The target is a DUF5333 domain-containing protein from Paracoccaceae.

Target sequence: MKTLKTALAATALALATPATAQEVSQDEVNATLGADPQLWAGLFQLAMAWDIDNNCDSIEPRRIAATSYIFGLYNQARAYGYSRRQIRAFQTADSTEARLRDEVGAYYEANGVVEGNAETYCALGRAEMAAGSPAGQLMRTR

Starting minibinder sequence: PPFPPFSLYYIFYFFFNVGGNADDPDDEEIFEALLDGEMTPEQQEELQRLAESEDDESEESEEEFEQLLEEIAESAQ

All structures and binding effects described here are computational estimates, and experiments would be needed to confirm them.

## Step 1: I11L/L50Y

The binder carrying I11L/L50Y scores far below the starting sequence. Originally, I11 in the binder's first helix lies against target L46, A47 and W50, while L50 in its third helix rests on target I64. The mutant cannot be placed reliably on the target. Altered branching at position 11 or a bulky ring at position 50 may spoil the fit, but their effects cannot be separated.

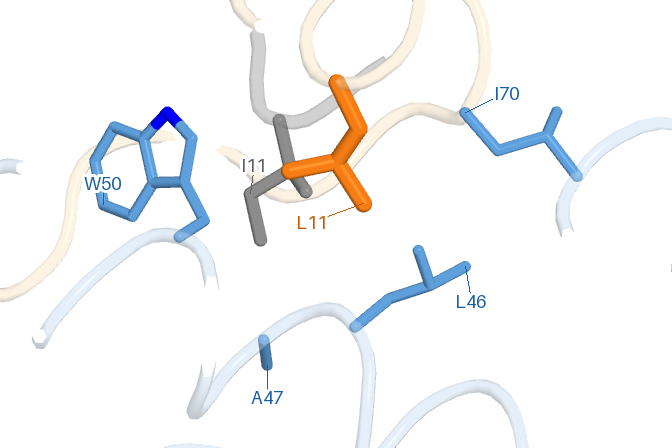
Binder mutation I11L near target L46, A47, W50 and I70, with the old side chain gray, the new one orange and target residues blue. Dashes in these pictures mark polar contacts in a single prediction; the discussion ignores those that don't recur across predictions.

## Step 2: P2N/F12M/F15Y

With P2N/F12M/F15Y, the design ranks better and becomes the parent sequence. In the first helix, Y15 keeps the phenylalanine's contacts with target L46, W50, P61, A66 and I70, though not A49. It also hydrogen-bonds to the backbone of target W50 and, through its own backbone, to R63. M12 stays against target I70 and exchanges Q91 for L46, while position 2 makes no lasting contact. A hydroxyl anchoring a ring among hydrophobic neighbors is a plausible benefit, although the mutations are judged together.

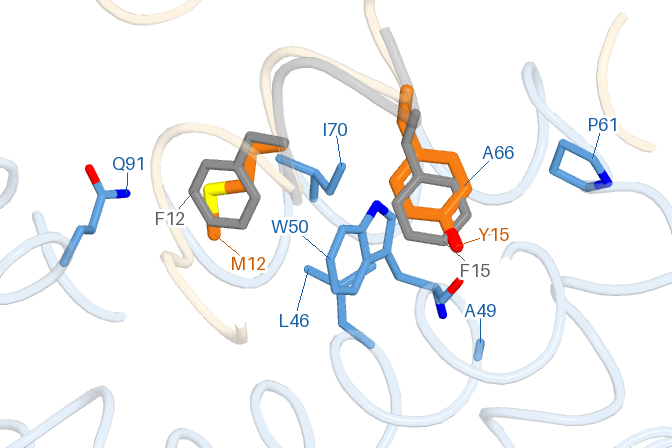
F15Y and F12M beside target L46, A49, W50, P61, A66, I70 and Q91.

## Step 3: L50M/E54Q

L50M/E54Q is less likely to bind than the parent sequence, by the model. Binder E54, in the third helix, accepts hydrogen bonds from the backbone of target R63, I64 and A65, an arrangement well suited to a carboxylate. Neutral Q54 loses these bonds and only grazes target R62, and M50 scarcely reaches I64. Binder D56 takes over D55's salt bridges to target R62 and R140, apparently without making up the loss.

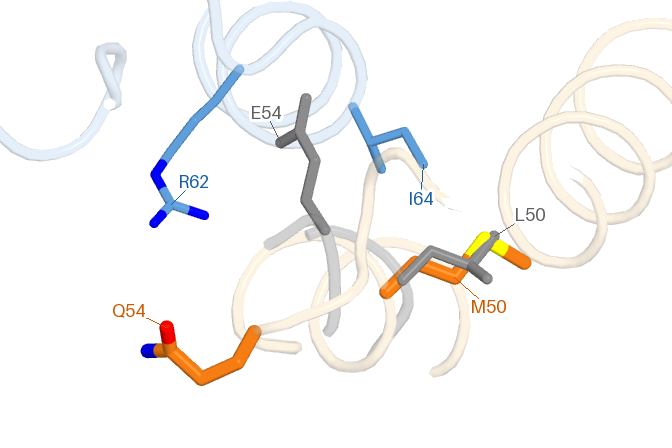
E54Q and L50M near target R62 and I64, with the old binder superimposed on the new pose.

## Step 4: P5D/Y15G/L34F

The combination P5D/Y15G/L34F ranks worse than the parent sequence. Glycine removes the ring that lay among target L46, W50, P61, A66 and I70, leaving faint contact with T67 and I70. It also tends to destabilize helices. F34, in the binder's second helix, meets target T67 and F71 more fully than leucine did, and position 5 remains peripheral. The missing tyrosine probably outweighs the added contact.

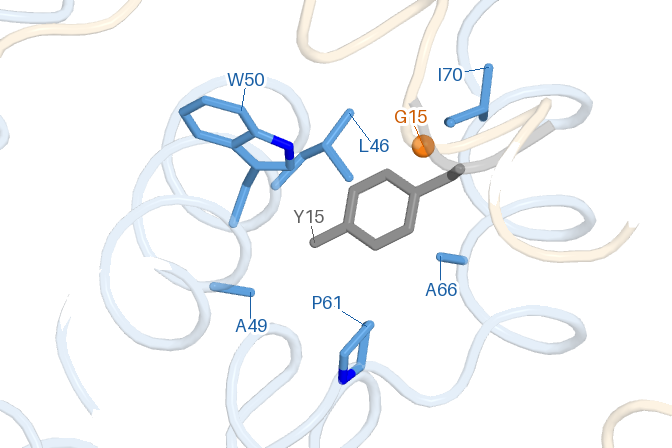
Y15G among target L46, A49, W50, P61, A66 and I70.

## Step 5: F6M/F65E

F6M/F65E scores far below the parent sequence, and no dependable complex is predicted. F6, in the binder's N-terminal loop, normally sits among target A47, D51, L100, R101 and V104. F65, in its fourth helix, covers target R63, I64 and T67. Removing both rings, and putting a charge beside I64, may weaken two separate anchors at once.

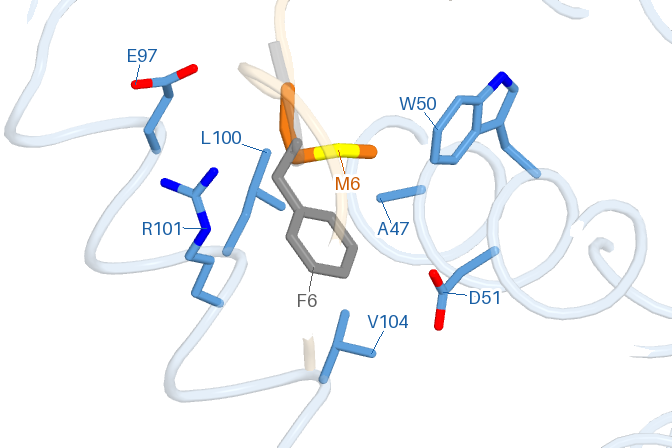
F6M with target A47, W50, D51, E97, L100, R101 and V104.

## Step 6: F3Y/E28D

The F3Y/E28D variant ranks about level with the parent sequence, which is retained. Neither ring at binder loop position 3 engages the target consistently, and shortening E28 in the second helix removes only a marginal contact with target R88. Binder D36 switches its salt bridge from target R84 to R88. Conservative mutations at the edge of the interface seem to matter little here.

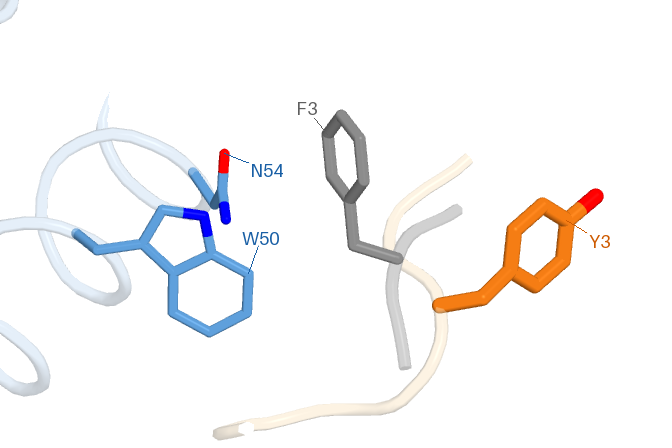
F3Y near target W50 and N54.

## Step 7: L50F/E66F

Introducing L50F/E66F makes binding less likely, by the model. The larger F50 makes poorer contact with target I64 than leucine does. F66, in the binder's fourth helix, gives up a salt bridge to target R63 and merely brushes T67, while the backbones of binder Y15 and F16 also lose their bonds to R63. New contacts form with target F71, but the added hydrophobic bulk evidently does not compensate.

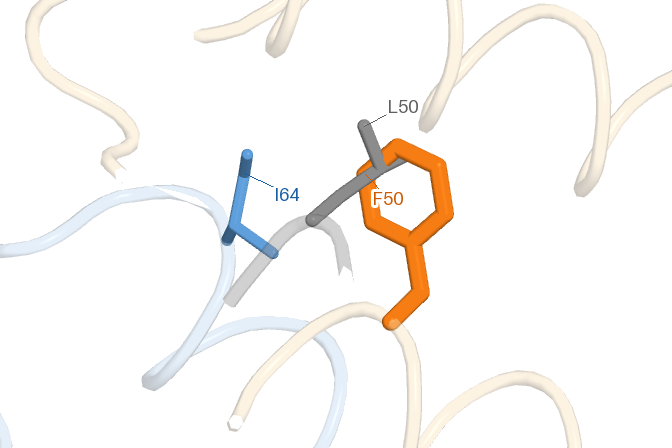
L50F beside target I64.

## Step 8: I11M/F16Y

I11M/F16Y scores below the parent sequence. Both mutations lie in the binder's first helix. M11 still reaches target L46 and W50 but loses A47. Y16 keeps a backbone hydrogen bond to target R63 while losing the phenylalanine's contacts with T67, I70 and F71, perhaps because that patch offers its hydroxyl no suitable partner. Binder F6 also loses contact with target D51, R101 and V104, so the disturbance extends beyond the mutated sites.

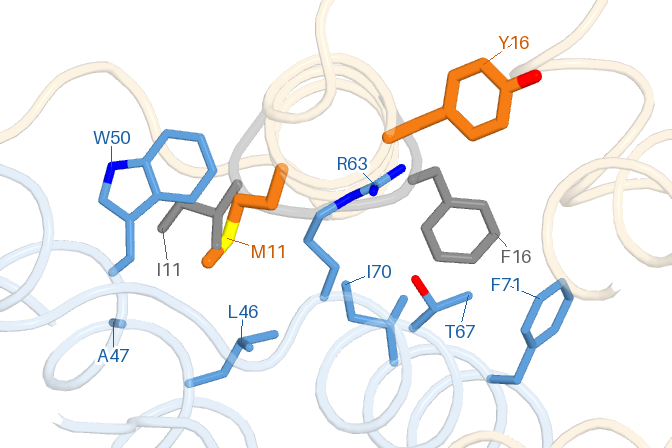
F16Y and I11M with target L46, A47, W50, R63, T67, I70 and F71.

## Step 9: P1N/E57K

The model finds P1N/E57K more likely to bind, and both mutations enter the parent sequence. E57, in the loop after the binder's third helix, had no persistent partner in the preceding parent. K57 forms a salt bridge with target E60 and lies along R140, despite their shared positive charge. Position 1 stays clear of the target, so the new charge pair is the more plausible explanation, though it is not tested alone.

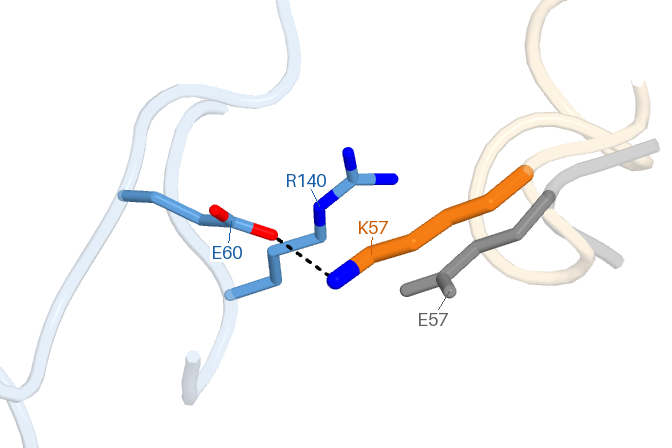
E57K between target E60 and R140.

## Step 10: F6K/E54D

F6K/E54D ranks worse than the parent sequence. D54 preserves the hydrogen bonds to the backbone of target R63, I64 and A65 and adds a salt bridge to R140, although binder D55 loses its own bridge to that residue. K6 gives up all of the phenylalanine's partners and touches target W50 instead. Since the acidic anchor survives, the vacated site around target L100 and V104 is the likelier cause.

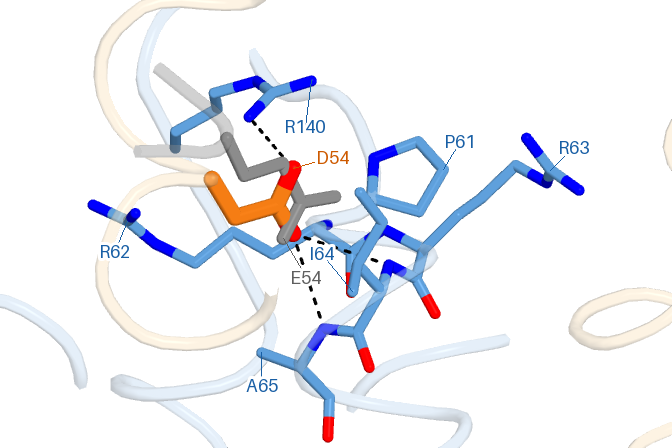
E54D beside target P61, R62, R63, I64, A65 and R140.

## Step 11: L8V/Y15F/L47I

The triple mutant L8V/Y15F/L47I also scores below the parent sequence. V8, in the binder's first helix, keeps target L43 and the backbone bond with Q91, but no longer reaches T96 or L100. F15 occupies the same site as tyrosine without the hydrogen bonds to target W50 and R63. I47, in the third helix, retains target S68 and F71. The losses point to positions 8 and 15, consistent with a useful tyrosine hydroxyl without proving it.

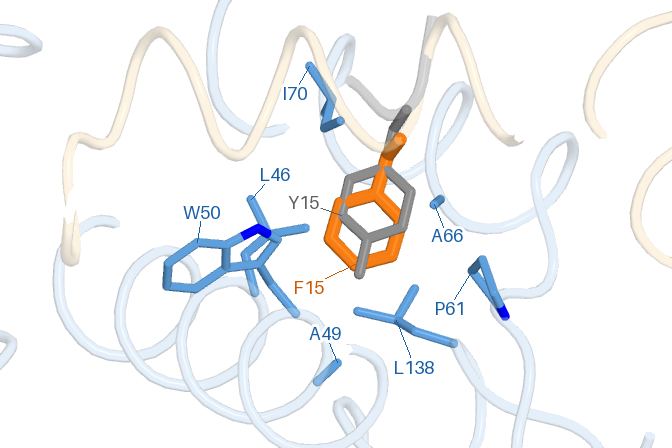
Y15F among target L46, A49, W50, P61, A66, I70 and L138.

## Step 12: F6Y/L35Y/F65L

By the model, F6Y/L35Y/F65L is far less likely to bind than the parent sequence. Y6 keeps the phenylalanine's neighbors and adds a hydrogen bond to target D51, and L65 still covers target I64 and T67. Y35, in the second helix, leaves target Y74 for R88 and Q91, hydrogen-bonding to the latter. Meanwhile, binder L8 loses its backbone bond with Q91 and binder Y9 loses contact with it. That rearrangement may contribute, but the contacts do not readily explain so large a drop.

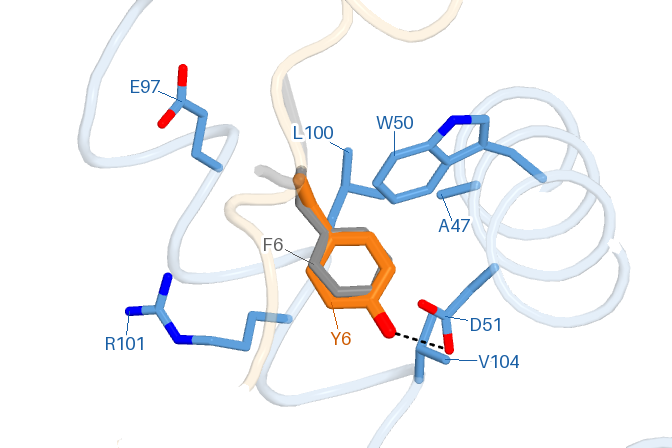
F6Y with target A47, W50, D51, E97, L100, R101 and V104.

## Step 13: F16M/D36S

F16M/D36S scores above the parent sequence and replaces it. M16 loses the backbone bond to target R63 but keeps T67, I70 and F71, suggesting that this patch needs a nonpolar side chain more than a ring. S36, in the binder's second helix, trades a salt bridge with target R84 for a hydrogen bond and gains contact with Y74. A small neutral residue may fit more comfortably there, although either mutation could account for the gain.

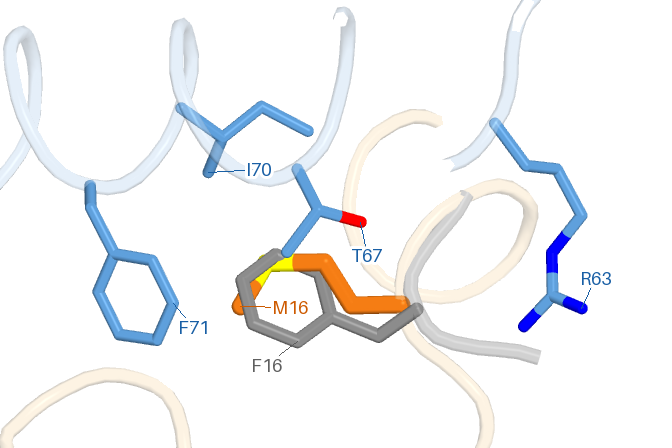
F16M against target R63, T67, I70 and F71.

## Step 14: F6K/S7T

With F6K/S7T, the design ranks far worse than the parent sequence. K6 abandons the phenylalanine's site and lies against target T92, and the backbones of K6 and T7 bond to target E97, which S7 only grazed. Binder F3 moves in against target A47 and W50. The loop appears to rearrange, plausibly because a charged lysine is a poor substitute for a ring beside target L100, R101 and V104.

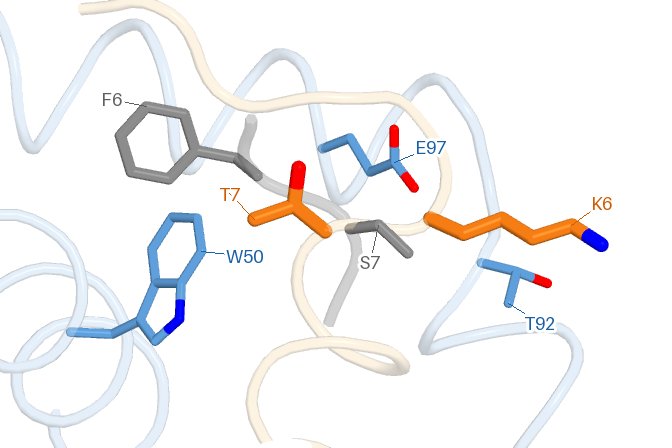
F6K and S7T near target W50, T92 and E97, with the old binder superimposed on the new pose.

## Step 15: F6R/I11V/L47D

F6R/I11V/L47D scores far below the parent sequence and yields no trustworthy binding geometry. The mutations put a positive charge where F6 met target L100 and R101, shorten the side chain facing target L46, A47 and W50, and place an acid where L47 met target S68 and F71. Any of these could weaken the hydrophobic interface.

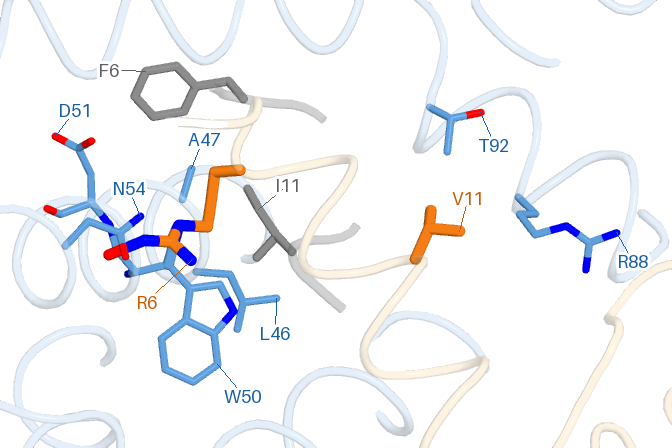
F6R and I11V with target L46, A47, W50, D51, N54, R88 and T92.

## Step 16: F6L/L8W/F65W

Binding is far less likely with F6L/L8W/F65W, by the model. L6 touches target W50 and R101 but loses A47, D51, L100 and V104. W8 extends toward target L46, L73, Y74 and F90, giving up T96, L100 and the backbone bond with Q91, while W65 loses target R63. Binder M12 and F14 also lose contact with target L46 and P61, respectively, which suggests that the bulkier residues unsettle the first helix.

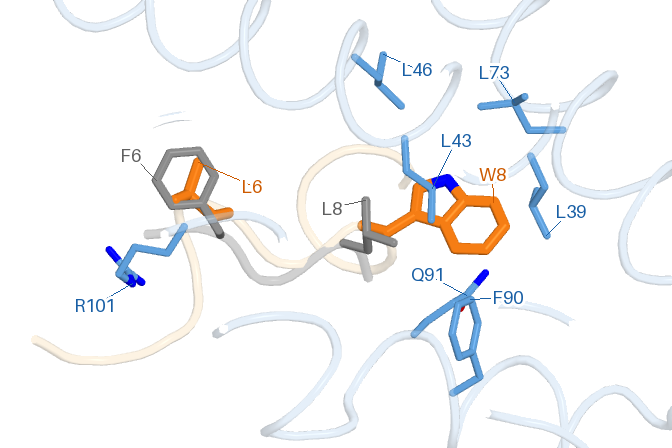
L8W and F6L with target L39, L43, L46, L73, F90, Q91 and R101.

## The resulting design and the target's preferences

The best design is that of step 13, which carries P1N/P2N/F12M/F15Y/F16M/D36S/E57K. It ranks far better than the starting sequence, and its interface is predicted with confidence.

Final sequence: NNFPPFSLYYIMYFYMNVGGNADDPDDEEIFEALLSGEMTPEQQEELQRLAESEDDKSEESEEEFEQLLEEIAESAQ

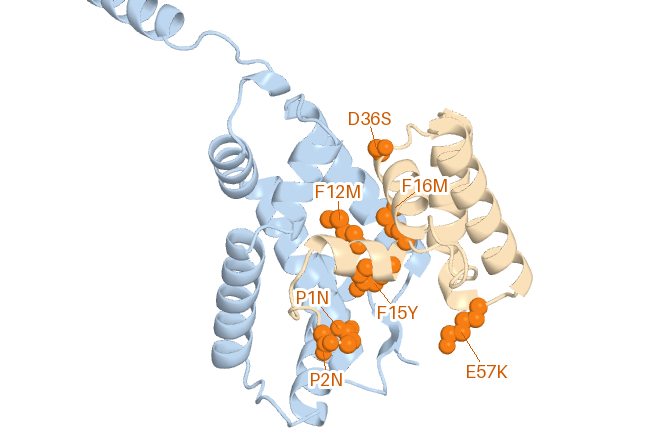
The final complex, with the target pale blue, the binder pale orange and side chains that differ from the start shown as orange spheres.

The predictions favor a closely fitted hydrophobic face on the binder's first helix and preceding loop, with the caveat that every mutation is assessed alongside others. F6 sits by target L100 and V104, and every variant replacing it ranks worse. L8 spans target L43 to L100, and I11 meets L46, A47 and W50. Methionines at positions 12 and 16 flank target I70, while Y15 combines ring contacts with a hydrogen bond to the backbone of target W50.

Farther along the binder, the model favors L47 against target F71, and L50 and F65 around target I64. Position 54 appears to need a carboxylate facing the backbone of target R63 to A65. The preferred design also pairs D55 with target R62 and R140, K57 with E60, and S36 with R84 and Y74.

The predictions argue against charges at the hydrophobic anchors, removal of the ring at position 15, a hydroxyl on the ring at position 16, and resizing the leucines at positions 8 and 50. New contacts or hydrogen bonds offer little predicted benefit when established ones are lost to make room for them.